Redesigning an antibody against a Christensenella transcriptional regulator

Target, a transcriptional regulatory protein from Christensenella (possibly one domain of it): MGGWVPAIKRRKDGTFMRIMVDNLAVDIDNRTVRRGDEDIRLTAKEYEVLKYLALHKDKIVSRAELLEHVWDCDYDCFSNVVDVYIRFLRAKIDDGHQKKLIKTFRKQGYSLTA

Starting antibody Fv: VH: QVQLQESGPGLVKPSETLSLTCTVSGFPLSTSMVHWVRQAPGKGLEWLGVIDASGTQLYNTPFTSRLTISVDTSKNQFSLKLSSVTAADTAVYYCARKDAPPHLHWGQGTLVTVSS VL: EIVLTQSPDFQSVTPKEKVTITCRASQSVGSDLHWYQQKPDQSPKLLIKHSKELDSGIPSRFSGSGSGTDFTLTINSLEAEDAATYYCQQSENLLFTFGQGTKLEIK

Co-folded model of the target and the binder:
Amino acid sequence: MGGWVPAIKRRKDGTFMRIMVDNLAVDIDNRTVRRGDEDIRLTAKEYEVLKYLALHKDKIVSRAELLEHVWDCDYDCFSNVVDVYIRFLRAKIDDGHQKKLIKTFRKQGYSLTA
Amino acid sequence: QVQLQESGPGLVKPSETLSLTCTVSGFPLSTSMVHWVRQAPGKGLEWLGVIDASGTQLYNTPFTSRLTISVDTSKNQFSLKLSSVTAADTAVYYCARKDAPPHLHWGQGTLVTVSS
Amino acid sequence: EIVLTQSPDFQSVTPKEKVTITCRASQSVGSDLHWYQQKPDQSPKLLIKHSKELDSGIPSRFSGSGSGTDFTLTINSLEAEDAATYYCQQSENLLFTFGQGTKLEIK
């Protein structure tokens, strides 16, 4: 009895329920995150950053775009808060794994991609 | 094995610049962020800012005009400078390393007194 | 800014009694609330992470509970070595903030 996991699991109306990037699973409905067999605990803000990247997987998301959609500019718009939260996410998702899923594209932004 | 050791002058005159260093050992800098926290005598803990090994930093809002946090990776040192100090800046200053939130490994702290 | 308000500010307690300390957040922090113990002339030490998870090596007499805005640290049978100041800290949003502290003394 072999198992398989679809890359994206959709609802009847076509909306996403779960997004896969390699062995990273972002469950939109339950707001849970796993990498392989490991449950990953995120703060609400960390989760919102990861969800936005996952909804735009394989695309580059700018710092300005992340600030606009995850923060209401509660911080100074020149703040490095995005970069700090990317480091937080890397510590929980990528560190300790050979394959890194959060990529930096200098002067353009960040991407969640295999 | 992880160690953080703060060092600094102990006494600083009003209006001058407070300078501290935090020497880190036992862990690669590239995987860590260092936080600075202070505690005025008899008071609570106040978060000042954070920096990583690449020099990316974020300061608590009241300190943006006076605070500089920096890193010298060749010496495994993080530095804090606070300009234009007053008696209100008298505190124990801690550096702390964060591997993954919320866990902090704290240095032992260093008292800085601002007095004539 | 998320303000954390602890209660009480100070409590004098007898060994082996149960002690309860509360922390209230000005807005929800989910379960991203942590507890530290600080003894005189020492740096803070992590006790409880994520509201209720004991850190490695922390005695089981310590426990935490709560979510959202209301949190509790409990010491079920106070030991003399537990005389210290206790702080809550939130990590929900980066400008980390601490509660003002609760000082426990032994009668």
């Amino acid at each position: 009895m072999g198992g398989w996991v679809p890359a994206i699991k959709r609802r009847k109306d076509g909306t996403f329920m779960r997004i896969m990037v390699d062995n990273l699973a972002v469950d939109i409905d339950n707001r849970t995150v796993r990498r392989g067999d490991e449950d990953i605990r995120l703060t609400a803000k960390e989760y919102e950053v990861l969800k936005y990247l996952a909804l735009h997987k394989d695309k580059i998301v700018s710092r300005a775009e992340l600030l606009e959609h995850v923060w209401d500019c509660d911080y100074d718009c020149f703040s490095n808060v995005v970069d700090v939260y990317i480091r937080f996410l890397r510590a929980k998702i990528d560190d300790g794994h050979q394959k890194k899923l959060i990529k930096t594209f200098r002067k353009q932004g960040y991407s969640l991609t295999a | 094995q992880v160690q953080l050791q703060e060092s600094g002058p102990g006494l600083v005159k009003p209006s001058e610049t407070l300078s501290l260093t935090c020497t880190v050992s036992g862990f690669p800098l590239s995987t860590s962020m260092v936080h600075w926290v202070r505690q005025a005598p008899g008071k609570g803990l106040e978060w000042l800012g954070v920096i990583d090994a690449s020099g990316t930093q974020l300061y608590n809002t009241p300190f943006t005009s006076r605070l500089t946090i920096s890193v010298d990776t060749s010496k495994n040192q993080f530095s804090l400078k606070l300009s234009s100090v007053t008696a209100a800046d008298t505190a124990v200053y801690y550096c702390a390393r964060k591997d993954a939130p919320p866990h902090l490994h704290w240095g032992q702290g260093t008292l800085v007194t601002v007095s004539s | 800014e998320i303000v954390l308000t602890q209660s009480p500010d100070f409590q004098s307690v007898t060994p082996k009694e149960k002690v309860t300390i509360t922390c209230r957040a000005s807005q929800s922090v989910g379960s991203d609330l942590h507890w530290y113990q600080q003894k005189p002339d020492q740096s803070p030490k992590l006790l409880i992470k994520h509201s209720k998870e004991l850190d490695s090596g922390i005695p089981s007499r310590f426990s935490g509970s709560g979510s959202g805005t209301d949190f509790t640290l409990t010491i079920n049978s106070l030991e003399a070595e537990d005389a210290a100041t206790y702080y809550c800290q939130q990590s929900e949003n980066l400008l980390f903030t601490f509660g003002q502290g609760t000082k426990l003394e032994i009668k």

Numbering is sequential along each chain. Antibody residues are marked heavy or light, and all others belong to the target.

The site is largely helical. Heavy M33 lies against V84, R87 and F88, while light L94 covers the hydrophobic patch of V84, Y85 and F88. The light chain also meets a more polar stretch at R41, T43 and A44.

All structures and outcomes here come from computational prediction, not from measurement. Each trial alters the parent, the best design so far, and its changes carry forward only if the variant does better.

1. What do heavy D99P, light H50E and light L94M do together? Prediction: The modelled interface deteriorates. In the parent, light H50 rests against R41 and light L94 against the hydrophobic patch, while heavy D99 has no lasting contact. The variant cannot be placed reliably, so its contacts are unknown.

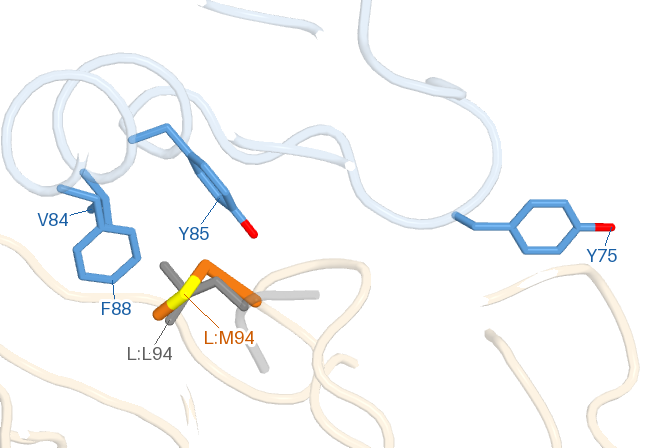
Light L94M with Y75, V84, Y85 and F88; in close-ups the old side chain is gray, the new one orange and target residues blue. The close-ups each come from a single predicted structure, whose polar contacts are dashed; some don't hold up in repeat predictions, and the text doesn't count them.

2. How does light L94W fare with light F96M? Prediction: Predicted affinity falls. Both original side chains reach F88, light F96 only marginally. Tryptophan may be too bulky for the leucine's place, though the variant's pose is too uncertain to show this.

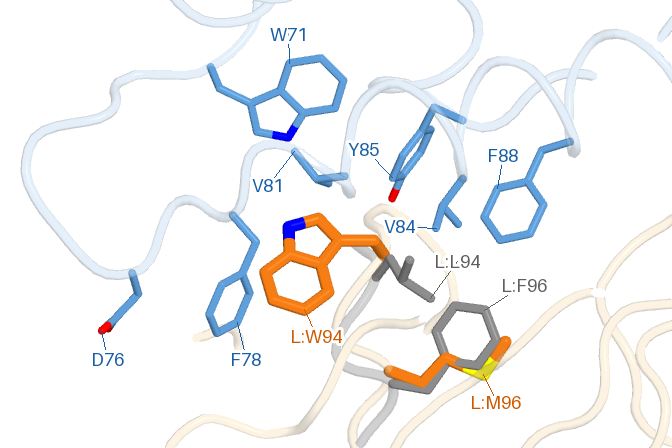
Light L94W and light F96M with target residues including V84, Y85 and F88.

3. What follows from heavy M33I, heavy Q57K and light E92D? Prediction: Predicted affinity is lower. The changes affect the packing of heavy M33, the backbone hydrogen bond from heavy Q57 to N80, and the bond from light E92 to the A44 backbone. With no dependable new pose, none can be singled out.

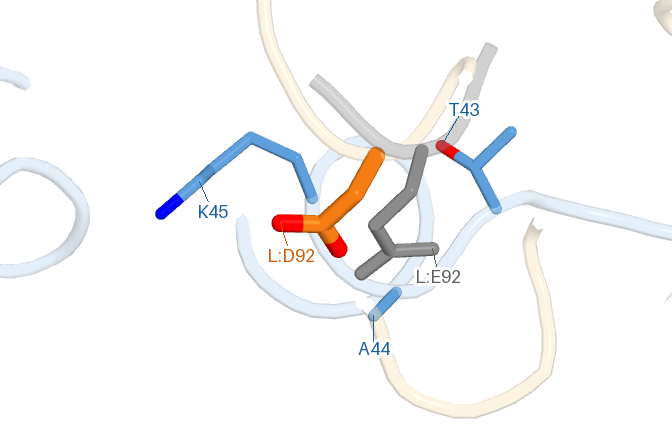
Light E92D beside T43, A44 and K45.

4. What about light S31T with light L95G? Prediction: The modelled interface deteriorates. Neither original residue steadily touches the target and the variant's placement is unclear, so contacts do not explain this. Glycine might loosen the loop carrying light L94.

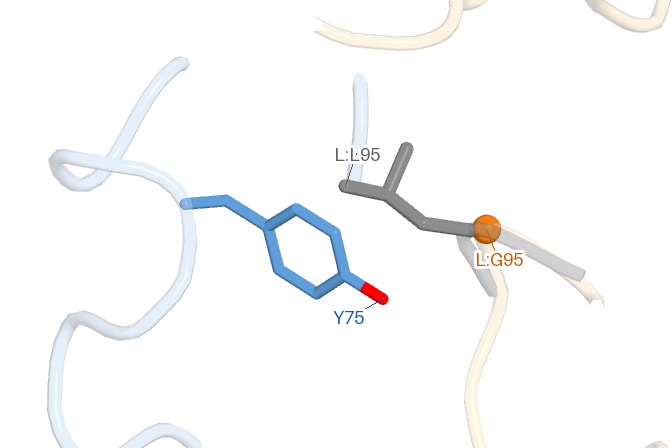
Light L95G with Y75.

5. What do two tryptophans, heavy M33W and light L94W, bring? Prediction: Predicted affinity falls. The parent's methionine and leucine both meet V84 and F88. Large rings could crowd that shared surface, although no trustworthy pose confirms it.

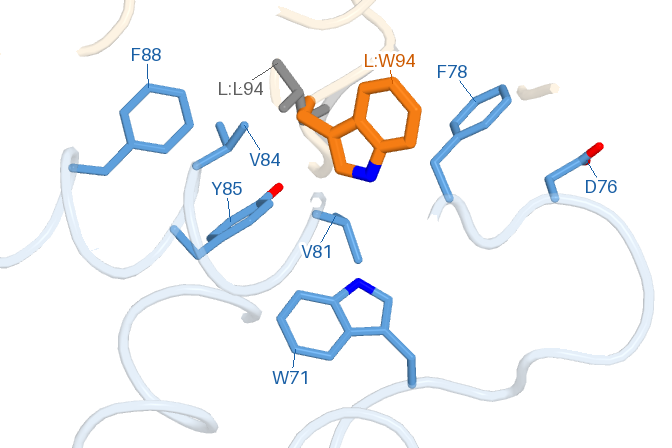
Light L94W with target residues including V81, V84, Y85 and F88.

6. How do light N93W and light F96G compare with the parent? Prediction: Predicted affinity is lower. Light N93 hydrogen-bonds to Y75 in the parent, and light F96 grazes F88. The new arrangement is uncertain, but losing either the amide or the phenyl ring could matter.

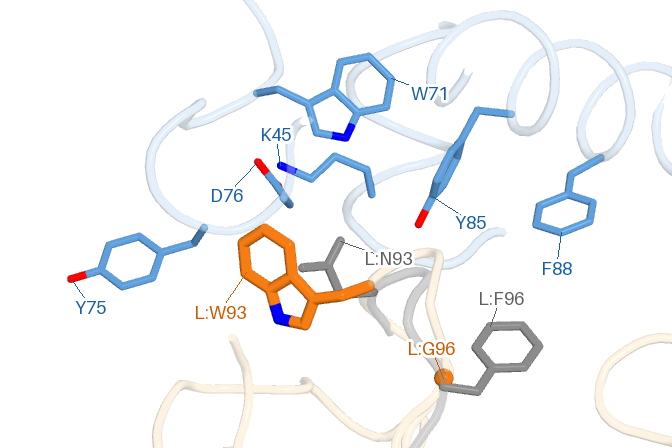
Light N93W and light F96G with target residues including Y75 and F88.

7. What happens with light S91L, light E92W and light L94E? Prediction: The modelled interface deteriorates. The original residues respectively skim T43, bond to A44 and cover the hydrophobic patch. Burying a charge on that patch is plausibly costly, but no clear pose emerges.

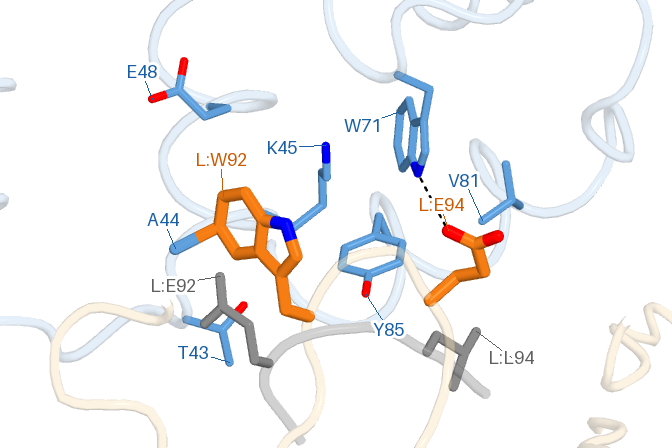
Light L94E and light E92W with target residues including A44, K45 and Y85.

8. What is the effect of heavy T56H, heavy K98L and light D32Q? Prediction: Predicted affinity falls. In the parent, heavy T56 sits against D83 and light D32 against T43, while heavy K98 just reaches F88. Larger side chains may fit poorly at the first two positions, though the new contacts are unresolved.

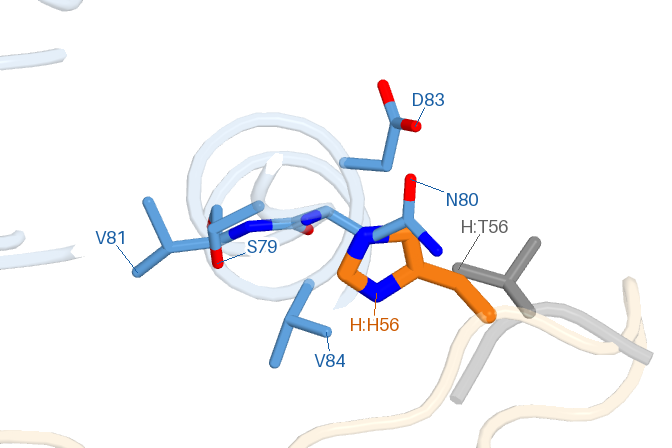
Heavy T56H, laid onto the parent's pose, with target residues including N80, D83 and V84.

9. How do heavy K98T, light N93D and light L95W fare? Prediction: Predicted affinity is lower. The variant, which has no reliable pose, shortens a side chain near F88, charges the partner of Y75 and adds bulk where there is no steady contact. Any of these could be responsible.

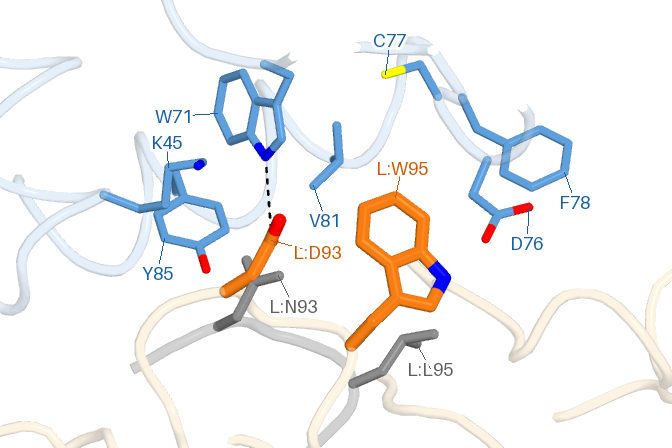
Light N93D and light L95W with target residues including K45, W71 and F78.

10. What if light N93D accompanies heavy K98R instead? Prediction: The modelled interface deteriorates. Arginine preserves the positive charge near F88, and light N93D again alters the partner of Y75. Suspicion falls on the aspartate, but it is never tested alone and the pose is uncertain.

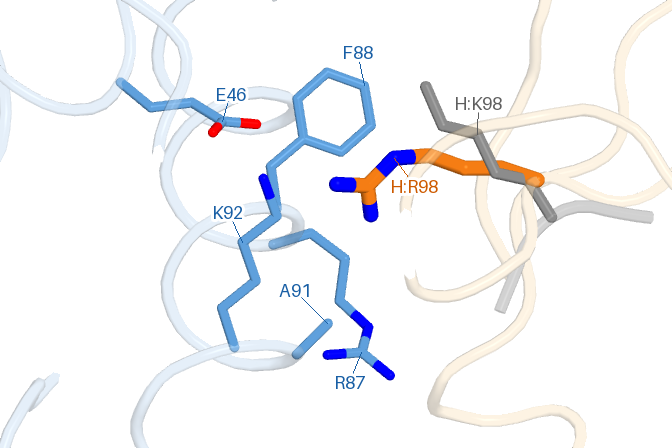
Heavy K98R, laid onto the parent's pose, with target residues including E46, F88 and K92.

11. What comes of light L94Y with light L95N? Prediction: Predicted affinity falls. Of the two, only light L94 steadily contacts the target in the parent. The variant cannot be positioned with confidence, but losses involving methionine, tryptophan, glutamate and tyrosine suggest that the patch suits leucine's compact, branched shape.

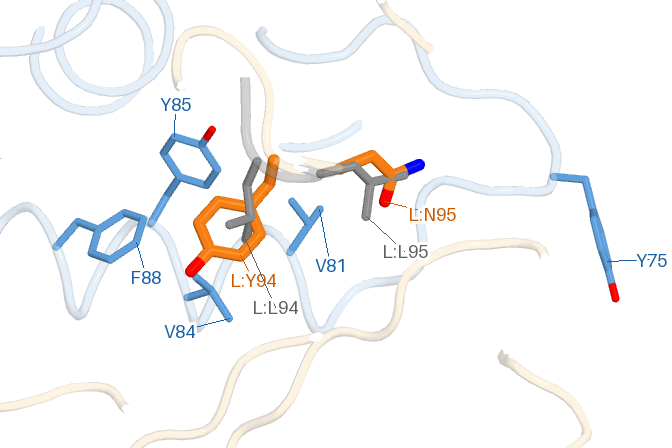
Light L94Y and light L95N with Y75, V81, V84, Y85 and F88.

12. What do heavy S30E, heavy Q57K and light E92D produce? Prediction: Predicted affinity is lower. Heavy S30 brushes R87, so glutamate might offer a salt bridge, but no dependable pose shows one. The other changes, at the N80 and A44 contacts, recur from trial 3 and may carry the cost.

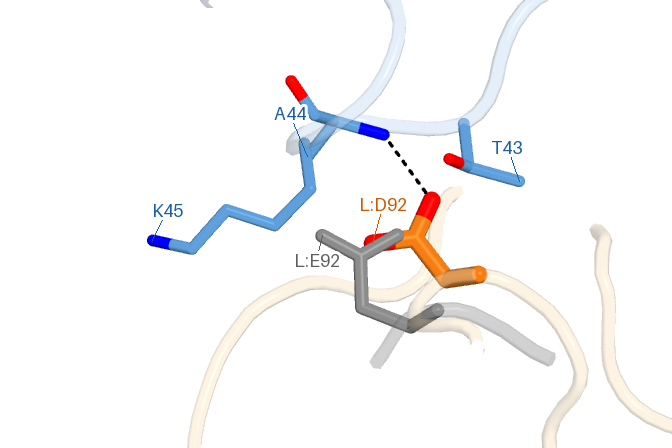
Light E92D with T43, A44 and K45.

13. How do heavy V34I, heavy A100R and heavy P101D fare? Prediction: The modelled interface improves, and this variant becomes the parent. Where alanine has no steady contact, heavy R100 forms a salt bridge with E38 and lies along K92. Heavy D101 gives up proline's contact with K92, heavy M33 loses V84, and heavy position 34 still makes no lasting contact. Arginine's reach and charge are the likeliest benefit, though not isolated.

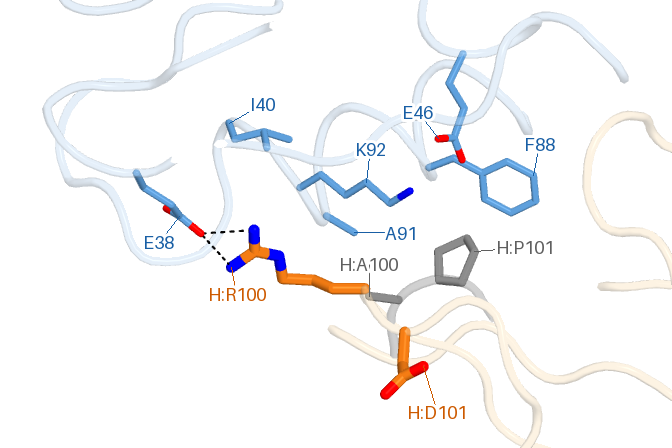
Heavy A100R and heavy P101D with target residues including E38, E46 and K92.

14. What follows from heavy T56N, light D32H and light E92F? Prediction: Predicted affinity falls sharply. In the parent, heavy T56 meets D83, light D32 meets T43, and light E92 hydrogen-bonds to the backbone of A44 and K45. The new pose is unresolved, but a phenyl ring cannot make such bonds and may suit this polar stretch poorly.

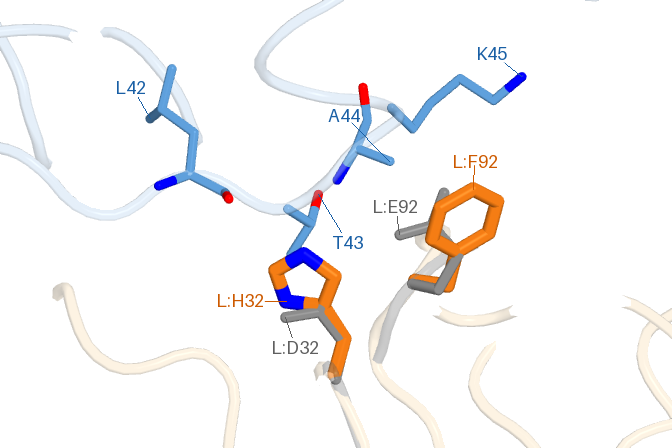
Light E92F and light D32H, laid onto the parent's pose, with L42, T43, A44 and K45.

15. What does heavy M33I do alongside heavy K98L? Prediction: Predicted affinity rises, and both changes carry forward. Heavy I33 keeps the contacts with R87 and F88, and heavy L98 settles against F88, which lysine only grazes. Heavy R100 gains a hydrogen bond to the K92 backbone, while light H50 loses one to R41. A more hydrophobic setting for F88 may explain the gain. Both changes also appear in losing trials (3 and 8), so a failed combination need not condemn each member.

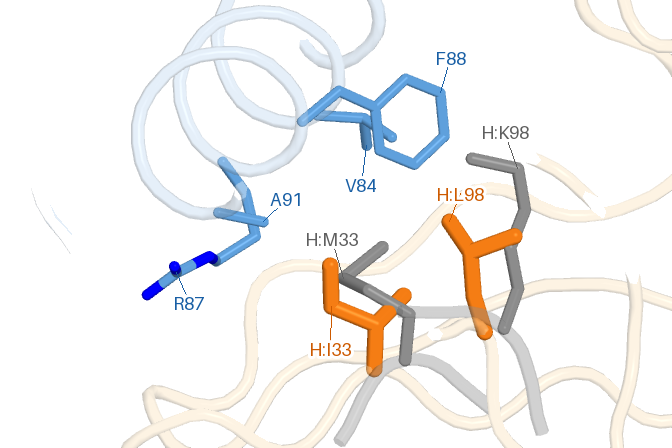
Heavy M33I and heavy K98L with V84, R87, F88 and A91.

16. What about heavy L58Y, heavy P102G and light F96L? Prediction: The modelled interface deteriorates greatly. In this parent, heavy L58 rests on V81, heavy P102 skims K92, and light F96 sits against F88. Lost aromatic packing, a looser loop or crowding at V81 could each contribute, and there is no reliable pose to decide among them.

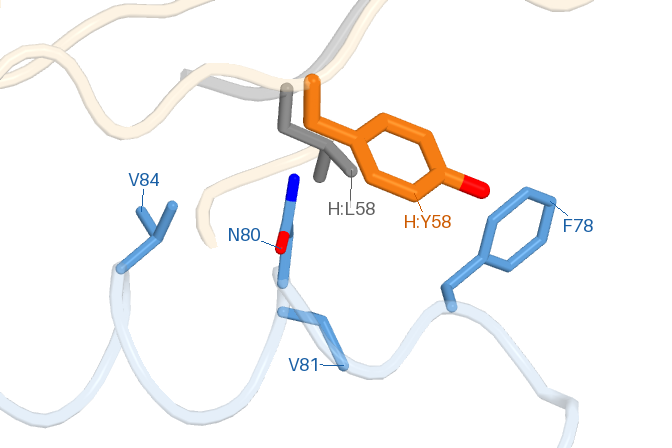
Heavy L58Y, laid onto the parent's pose, with F78, N80, V81 and V84.

17. How does light E53D fare with light F96M? Prediction: Predicted affinity is much lower. The parent's light E53 forms a salt bridge with R41, which the shorter aspartate may struggle to reach, and methionine removes the ring beside F88. Both explanations are tentative, since the variant's placement is uncertain.

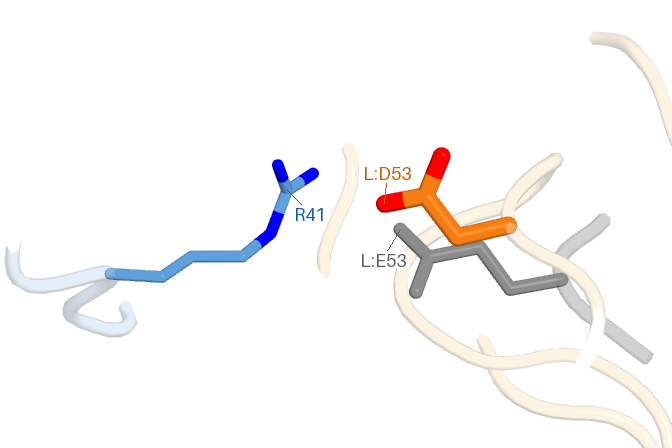
Light E53D with R41.

18. What do two asparagines, light S91N and light E92N, bring? Prediction: Predicted affinity rises sharply, and both changes are kept. Light N91 only brushes T43, as serine does. Light N92 trades glutamate's hydrogen bond and packing at A44 for glancing contacts with T43, A44, K45 and Y85. Elsewhere, the heavy T31 backbone gains a hydrogen bond to R87, and heavy D101 meets K92 while nearing the like-charged E46. Heavy V50 loses its packing against V84, heavy L98 its packing against F88, and heavy R100 its bond to the K92 backbone. Local contacts do not explain so large a gain, which may reflect a shift in how the antibody sits.

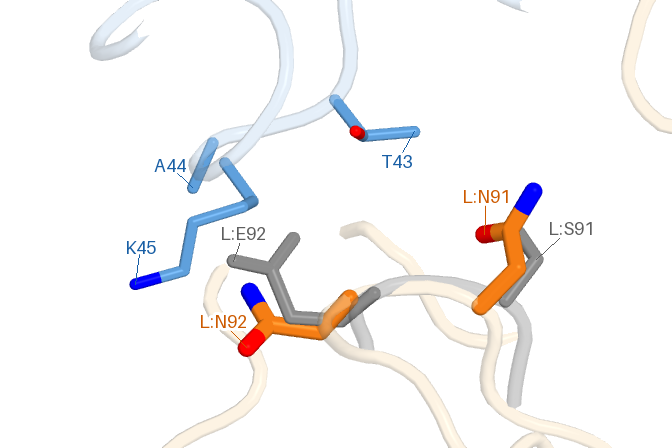
Light E92N and light S91N with T43, A44 and K45.

The best design comes from trial 18, with predicted affinity far higher than at the start. It carries heavy M33I, V34I, K98L, A100R and P101D, together with light S91N and E92N.

Final sequence: VH: QVQLQESGPGLVKPSETLSLTCTVSGFPLSTSIIHWVRQAPGKGLEWLGVIDASGTQLYNTPFTSRLTISVDTSKNQFSLKLSSVTAADTAVYYCARLDRDPHLHWGQGTLVTVSS VL: EIVLTQSPDFQSVTPKEKVTITCRASQSVGSDLHWYQQKPDQSPKLLIKHSKELDSGIPSRFSGSGSGTDFTLTINSLEAEDAATYYCQQNNNLLFTFGQGTKLEIK

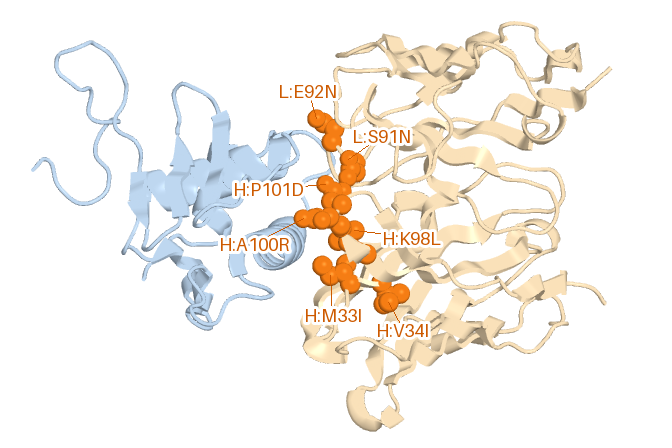
The whole final complex, with the target pale blue, the antibody pale orange and side chains that differ from the start as orange spheres.

The predictions favor a binder with a hydrophobic center and polar edges. At the center, light L94 covers V81, V84, Y85 and F88 and bonds to Y85 through its backbone. Aromatic light F96 and branched heavy I33 also meet F88, and heavy L58 rests on F78. Leucine at heavy 98 is favored together with heavy I33, although its own packing does not persist.

At the edges, the models favor complementary charges: heavy R100 with E38, heavy D101 with K92 despite nearby E46, and light E53 with R41, which light H50 also holds. Small polar residues fill out the interface, with heavy T31 and heavy D52 at R87, heavy T56 at D83 and V84, and light D32 at T43 and A44. The heavy Q57 backbone bonds to N80, and asparagines are favored as a pair at light 91 and 92.

The predictions argue against replacing light L94, removing the ring of light F96, placing aromatics or aspartate at light 92, and enlarging heavy T56 or light D32. Each caution rests on combined changes with uncertain poses, so those repeated most often, at light 94 and 96, deserve the most weight.